# Mutating a minibinder against a Porphyromonas gingivalis transaldolase

A loop proline, touched by four nonpolar binder side chains, marks this site on the probable transaldolase of Porphyromonas gingivalis. All structures and binding outcomes here are computed, not measured.

Target sequence: MKFFIDTANLDQIREANDMGVLDGVTTNPSLMAKEGISGKDNCMRHYLAICEIVDGDVSAEVIATDYEGMIREGEELAALHPQIVVKVPCTAEGIKAIKYFSDKGIRTNCTLIFTVGQALLAAKAGASYVSPFVGRLDDIASDGIKLVENIVAMFGFYRYETEVLAASIRHTQHIIQCLEAGADVATCPLNAIKGLLKHPLTDSGLKAFLEDHRRVNEGK

Starting 87-residue binder: VDEDLKRRFVERLRALGEPEIAAVLASDEGDEFVRAFVAQMEGGFEDEEIRAVVMRFFRRFSLRAQKRLLEVYRRLRREYRAERAAQ

Folding the sequences together gives this model.
């Protein structure tokens, strides 16, 4: 399973990349706004800066909600760098845009997926990624991990090449559950990724090894 | 043109099963792409003309082939930067 980070903050992206396990970045309009980035030229420079840091795919999302706006914005985003994947919402207009991008050789990430049927339509339109939202389903007492599992099984059964990019990851356990469900990618907050390294037996085992090493090398 | 870098692109693309991209890259048409790659590595990412050269080359191929080319692009970017850092 590949690791993406779900942020537009360059310091967080650098930190995750320096860990040696980062495979890409997902952004969205809310994440870009959180970093205070406004205006088309500033957004484009920001996406390029992300492509410069990370050695993997970078999802950049269209703002327009109509087909014509989506294809105009998506073509501009896709022209920035080969690492850019155009992120498009799973709407009727979005599915038409994904088909257009696929026919033009532009990679897409279909976002805001909450059902297997939405994932099916995105894959049939030629999406490179589908992004099922785990935490958002959990918030309404729906099993977000079960959705991920069902999409993975369906894509495997019908041999779709579309990758499952599990999104709305809230904690470290979501990452483990996505891994066990067979997701191709999980996009995570930085703290959830870092949480995978935390274990009391690792700490106590290392302490014991260093104590034994000191004891044997006493008086050097 | 950096002939060693051009050769490394060609070799890696053949190893990934993309002989069509490798053939175009090995020709004189590949020189423009390799020069644009070097310009990007040396700080040319914000230059629209350099970006346009890179993207025109990528868009010549199928989505599957573009993914293979991107894999090689990222690999050689890492190697190029590591080699420059060692100087």
């Amino acid at each position: 399973m590949k690791f993406f980070i779900d942020t537009a903050n360059l310091d967080q992206i650098r930190e995750a990349n320096d860990m040696g396990v980062l495979d890409g970045v997902t952004t969205n309009p809310s994440l870009m706004a959180k970093e205070g980035i406004s205006g088309k030229d500033n957004c484009m420079r920001h996406y390029l800066a992300i492509c410069e840091i990370v050695d993997g795919d970078v999802s950049a999302e269209v703002i327009a909600t109509d087909y014509e706006g989506m294809i105009r914005e998506g073509e501009e985003l896709a022209a920035l760098h080969p690492q850019i994947v155009v992120k498009v919402p799973c709407t009727a207009e979005g599915i038409k845009a994904i088909k257009y991008f696929s026919d033009k050789g532009i990679r897409t990430n279909c976002t805001l997926i909450f059902t297997v049927g939405q994932a099916l339509l995105a894959a049939k339109a030629g999406a490179s990624y589908v992004s099922p939202f785990v935490g958002r389903l959990d918030d309404i007492a729906s099993d977000g991990i079960k959705l991920v599992e069902n999409i993975v099984a369906m894509f495997g059964f019908y041999r779709y090449e579309t990758e499952v990019l599990a999104a709305s990851i809230r904690h470290t356990q979501h990452i483990i559950q996505c891994l066990e469900a067979g997701a191709d990618v999980a996009t995570c907050p930085l703290n959830a990724i870092k949480g995978l390294l935390k274990h009391p037996l690792t700490d106590s085992g290392l302490k014991a090894f260093l104590e034994d090493h000191r004891r044997v090398n006493e008086g050097k | 043109v950096d002939e060693d870098l051009k050769r490394r692109f060609v070799e890696r693309l053949r190893a990934l099963g993309e002989p069509e991209i490798a053939a175009v890259l090995a020709s004189d048409e590949g020189d423009e792409f390799v020069r644009a790659f070097v310009a990007q590595m040396e700080g040319g990412f914000e230059d629209e003309e350099i970006r346009a050269v890179v993207m025109r080359f990528f868009r010549r191929f199928s989505l599957r082939a573009q993914k293979r080319l991107l894999e090689v692009y990222r690999r050689l970017r890492r190697e190029y930067r590591a080699e420059r850092a060692a100087q």

Binder helices 4 and 5 meet that proline, target Pro82. Each variant is built on the template, the best design so far, which changes only where stated.

## Isoleucine in place of Arg51

Predicted binding improves with this mutation. Both side chains rest against target Leu48 and Leu80 from helix 4, and a nonpolar residue plausibly suits those leucines better. Binder Arg74 also gains a salt bridge to target Asp55. This variant becomes the template.

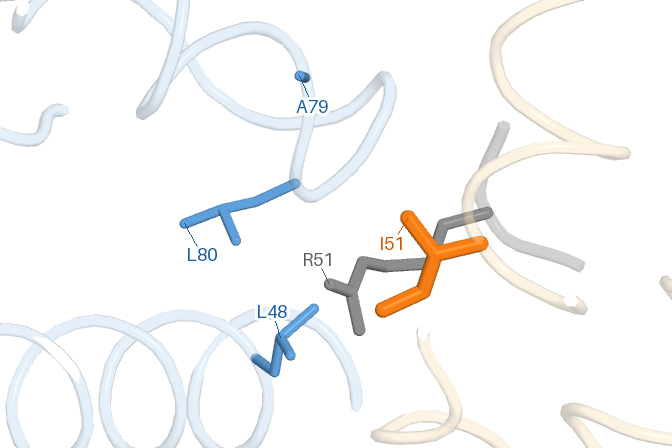
Isoleucine (orange) in place of Arg51 (gray), with target Leu48, Ala79 and Leu80 (blue). In every panel, a dashed line is a polar contact in that particular model; the description keeps to bonds found in a majority of the models.

## Methionine in place of Gln40, lysine in place of Leu63, glutamine in place of Arg75

These mutations leave predicted binding about as potent as before. Binder Lys63, on helix 5, adds hydrogen bonds to target Ser102 and the Gly126 backbone. Binder Met40 only grazes the target, and Gln75 has no lasting contact. Losses elsewhere, including binder Tyr73's hydrogen bond to target His81, may offset the gains.

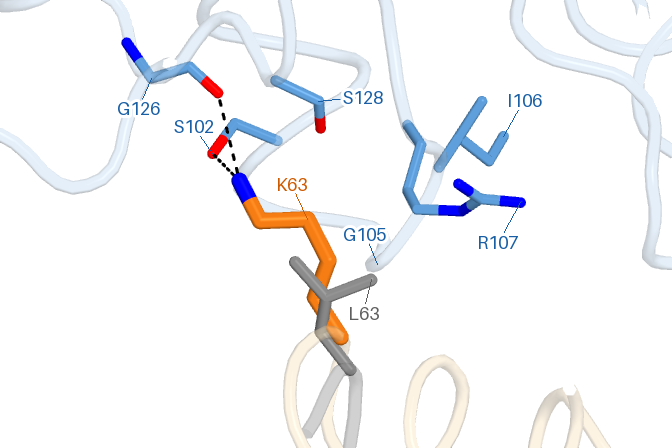
Lysine in place of Leu63, with target Ser102, Arg107 and Gly126.

## Proline in place of Leu63

Relative to the template, the modelled interaction is neither stronger nor weaker. Proline keeps contact with target Gly105 but loses Arg107. It sits at the start of helix 5, where proline is often tolerated.

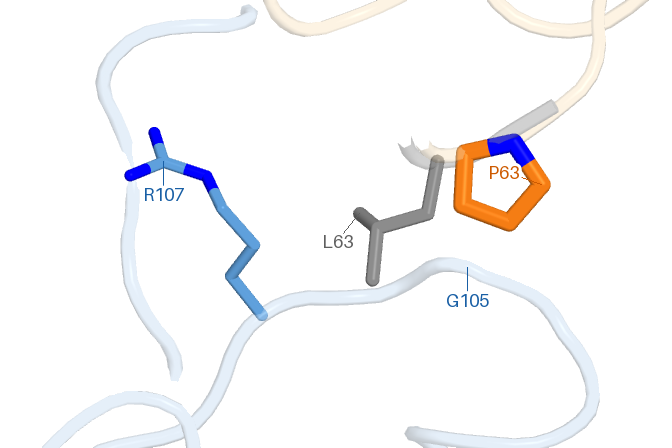
Proline in place of Leu63, with target Gly105 and Arg107.

## Leucine in place of Glu42, phenylalanine in place of Met55, lysine in place of Arg77

This trio confers greatly diminished predicted binding, and the binder cannot be placed reliably. In the template, Met55 lies against target residues Ala79 through Pro82, while binder Arg77 hydrogen-bonds to target Gln83 and the Cys51 and Val54 backbones. Disturbing either could be costly; binder Glu42 has no stable contact to lose.

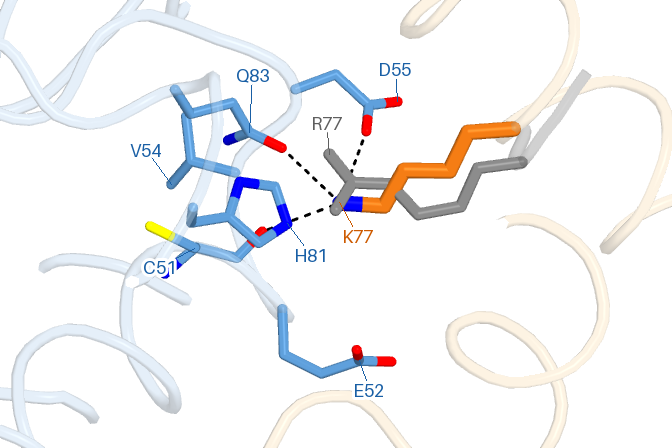
Lysine in place of Arg77, with target Cys51, Val54 and Gln83.

## Proline in place of Phe45, arginine in place of Ile51

The computed outcome is a loss of binding. Binder loop position 45 still touches target Leu48 and Glu52, and position 51 keeps both leucines. The cost may be indirect, as hydrogen bonds to target His81 and the Val54 backbone disappear, along with binder Arg74's salt bridge.

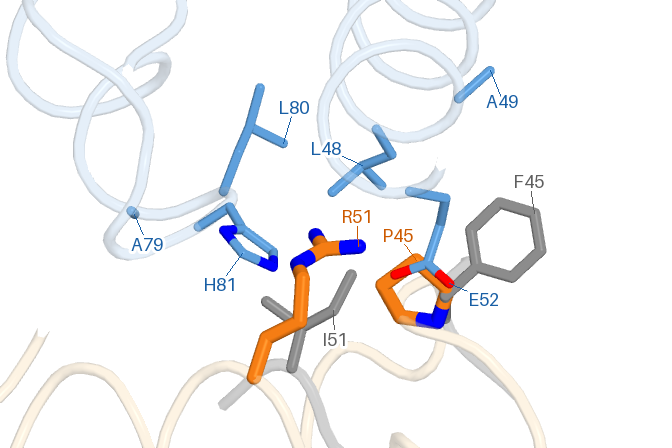
Proline in place of Phe45 and arginine in place of Ile51, with target Leu48, Glu52 and Leu80.

## Aspartate in place of Glu46, histidine in place of Ile51, valine in place of Lys67

Predicted binding is sharply reduced, with no trustworthy bound arrangement. All three template residues touch the target: Glu46 at target Arg45 and Leu48, Ile51 at the leucine pair, and Lys67 at target Arg107. Their effects cannot be separated.

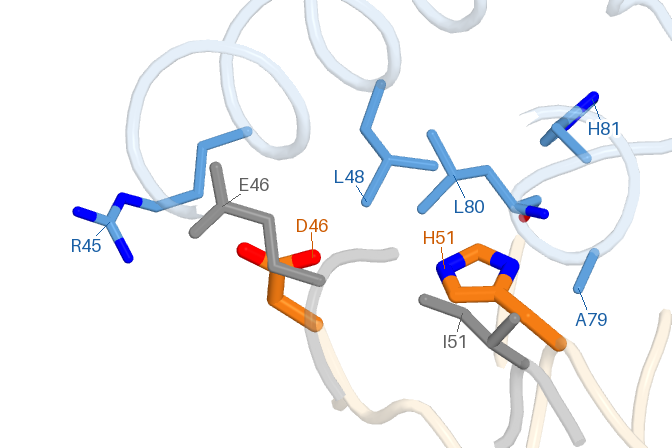
Histidine in place of Ile51 and aspartate in place of Glu46, with target Arg45, Leu48 and Leu80.

## Histidine in place of Phe45, glutamine in place of Leu70

This pair renders the binder far less potent in the prediction. Binder His45 loses target Leu48. On helix 5, Gln70 keeps contact with target Pro82 and Gln83 and adds hydrogen bonds to target Asp57 and the Pro82 backbone. Those bonds apparently fail to repay making two nonpolar positions polar.

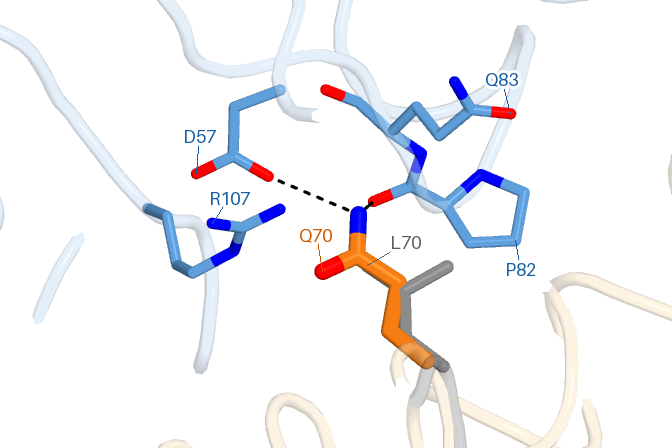
Glutamine in place of Leu70, with target Asp57, Pro82 and Gln83.

## Proline in place of Phe45, asparagine in place of Leu63

Relative to the template, the modelled interaction is much weaker. Two hydrophobic contact residues are replaced at once, and no dependable complex emerges to show which matters more.

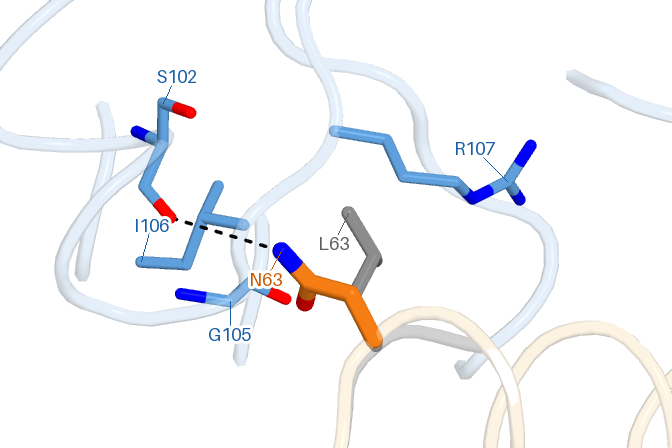
Asparagine in place of Leu63, with target Gly105 and Arg107.

## Phenylalanine in place of Leu63, lysine in place of Arg77

Together these confer greatly diminished predicted binding. Both positions keep their partners, so their own contacts do not explain the drop. Elsewhere, binder Arg59 loses its hydrogen bond to the target Ala78 backbone, and binder Lys67 leaves target Arg107.

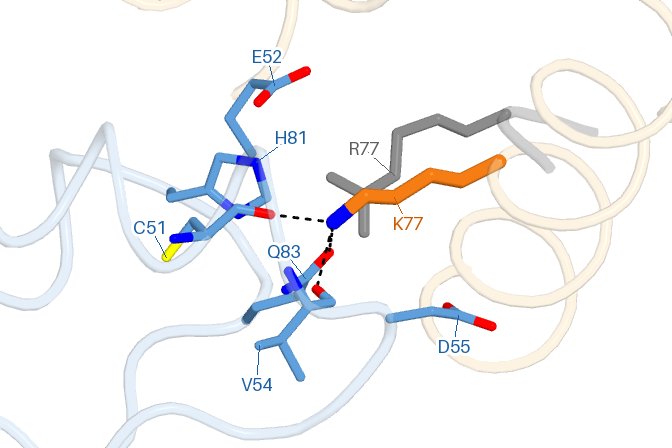
Lysine in place of Arg77, with target Cys51, Val54 and Gln83.

## Aspartate in place of Glu18, alanine in place of Phe45

The outcome is a large predicted loss of binding. Binder position 18 has no persistent contact either way. Ala45 keeps only target Glu52, and binder Ile51 loses both target leucines, suggesting that bulk at position 45 supports this hydrophobic patch.

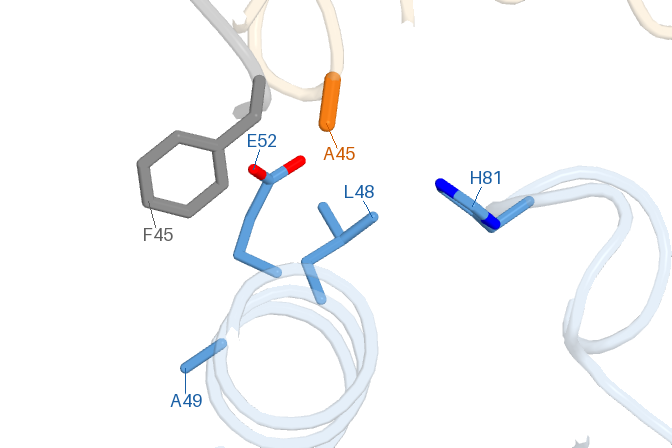
Alanine in place of Phe45, with target Leu48 and Glu52.

## Serine in place of Asp2, glutamine in place of Met41, arginine in place of Ile51

Computed binding is reduced after these mutations. Only position 51 steadily touches the target, making arginine the likeliest cause, although it keeps both leucine contacts. Binder Arg77 also loses its hydrogen bond to the target Val54 backbone.

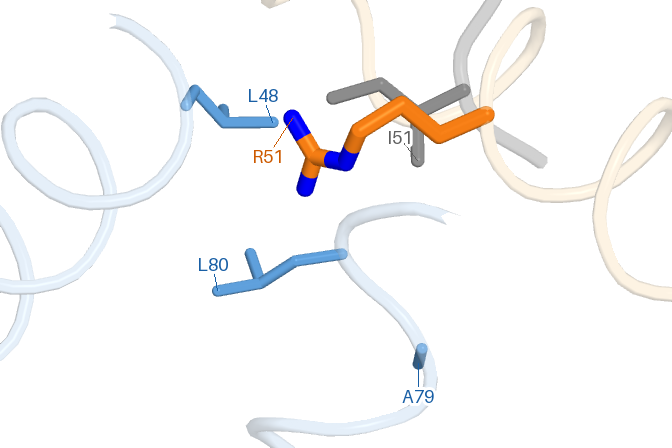
Arginine in place of Ile51, with target Leu48 and Leu80.

## Arginine in place of Ile51, lysine in place of Leu63

This pair is predicted to render the binder slightly more potent. Binder Arg51 keeps the leucine contacts, while Lys63 retains target Gly105 and Arg107 and hydrogen-bonds to Ser102 and the Gly126 backbone. Nearby, binder Gln66 bonds to the target Gly105 backbone, and binder Lys67 pairs with target Glu163. This polar network may outweigh giving up isoleucine. The variant becomes the template.

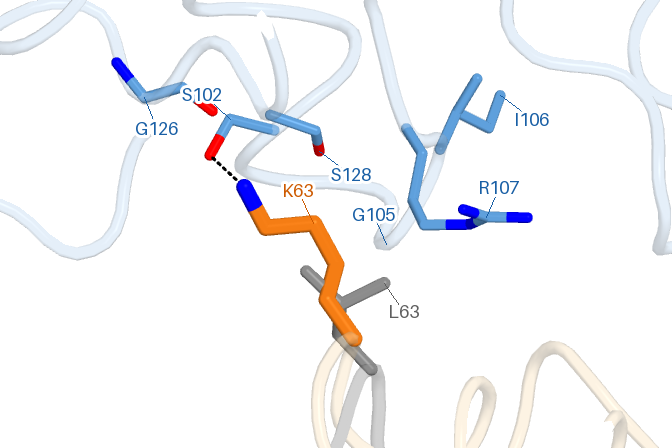
Lysine in place of Leu63, with target Ser102, Gly105 and Gly126.

## Alanine in place of Phe45, valine in place of Ile50, leucine in place of Lys63

Relative to the new template, the predicted interaction is weaker. Binder Ala45 only brushes the target, Leu63 cannot make lysine's hydrogen bonds, and the salt bridge to target Glu163 goes. Binder position 50 has no regular contact, so the other two mutations probably dominate.

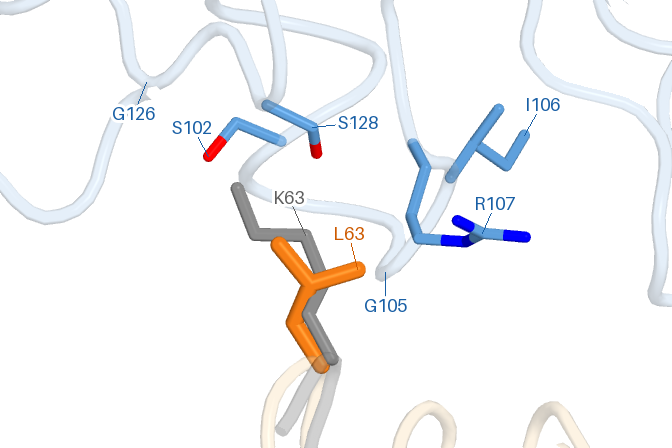
Leucine in place of Lys63, with target Ser102, Gly105 and Gly126.

## Alanine in place of Phe45, arginine in place of Lys67

Judged against the template, these confer diminished modelled binding. Binder Ala45 loses target His81. Binder Arg67 keeps the bridge to target Glu163 but brings its positive charge near target Lys2 and Arg107. Lost packing and repulsion may both contribute.

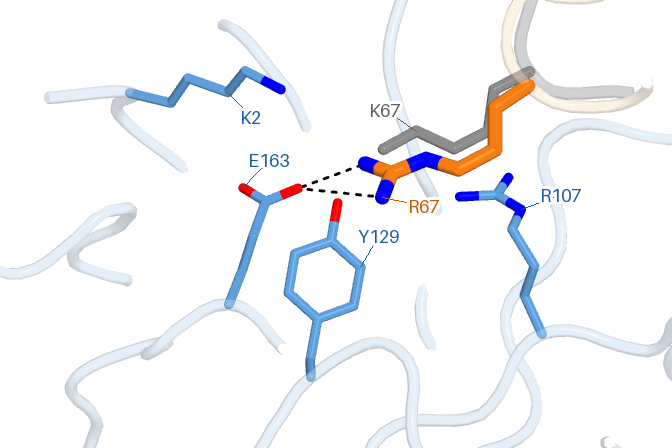
Arginine in place of Lys67, with target Lys2, Arg107 and Glu163.

## Leucine in place of both Phe45 and Glu46

The outcome is a gain in predicted binding. Binder Leu45 keeps target Glu52 and trades His81 for Leu48. Binder Leu46 only skims target Arg45, glutamate's former partner, and Leu48. Leucine-to-leucine packing may explain the gain, though neither mutation is tested alone. Both enter the template.

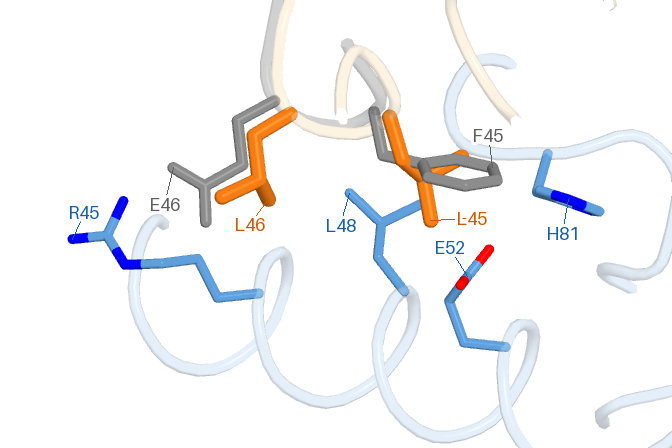
Leucine in place of Phe45 and Glu46, with target Arg45, Leu48 and Glu52.

## Methionine in place of Gln40, aspartate in place of Ser62, tryptophan in place of Tyr73

Predicted binding improves slightly. On helix 5, Trp73 gives up tyrosine's hydrogen bond to target His81 and, like binder Met40, merely grazes that residue. Binder Asp62 has no lasting contact. These contacts leave the gain unexplained, though binder Arg51 adds a hydrogen bond to the target Leu80 backbone. All three mutations are carried forward.

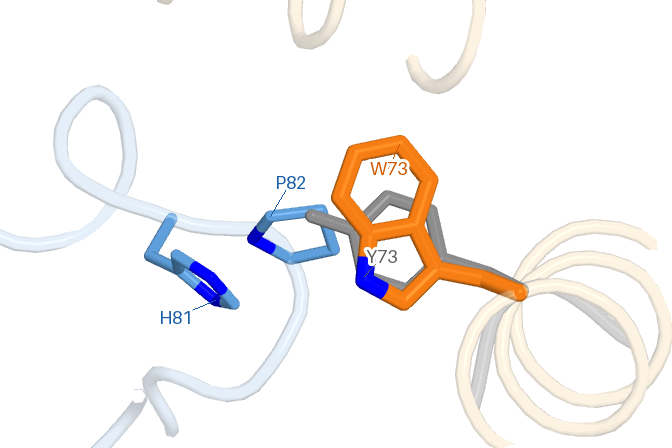
Tryptophan in place of Tyr73, with target His81 and Pro82.

## Glutamate in place of Met55

This mutation renders the binder far less potent in the model. Methionine reaches from helix 4 to target Ala79, His81 and Pro82; glutamate keeps only Ala79. Backbone hydrogen bonds to target Glu52, Ala78 and Leu80 also vanish. A charged carboxylate is probably too costly to strip of water here.

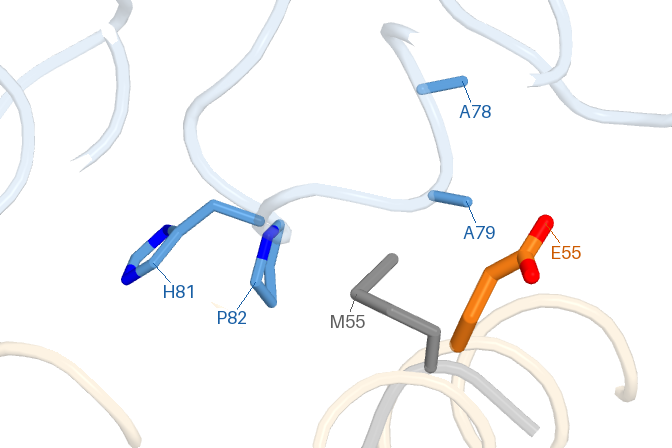
Glutamate in place of Met55, with target Ala79, His81 and Pro82.

## What this target wants from a binder

The best design carries Met40, Leu45, Leu46, Asp62, Lys63 and Trp73, with Arg51 restored. It is predicted to bind far better than the starting binder.

Final sequence: VDEDLKRRFVERLRALGEPEIAAVLASDEGDEFVRAFVAMMEGGLLDEEIRAVVMRFFRRFDKRAQKRLLEVWRRLRREYRAERAAQ

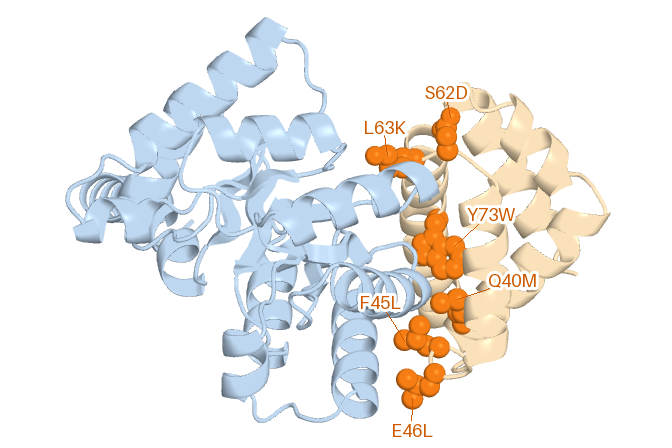
The final complex, with the target pale blue, the binder pale orange and side chains that differ from the start as orange spheres.

The predictions favor a nonpolar center, with binder Val54, Met55, Phe58 and Leu70 around target Pro82. Only Met55 is probed alone. Beside target Leu48, they favor a sizeable hydrophobic residue at binder position 45, with leucines at 45 and 46 doing best. Position 51 takes isoleucine, or arginine when accompanied by Lys63.

Around that center, the favored design is polar. Binder Lys63 reaches target Ser102 and Gly126, and binder Lys67 pairs with target Glu163. Binder arginines 77, 78 and 81 meet the acidic patch of target Glu52 and Asp55.

The predictions argue most directly against glutamate at binder position 55. They also disfavor alanine, proline or histidine at 45, glutamine at 70, valine or arginine at 67, and lysine at 77, though each of these appears only alongside other mutations.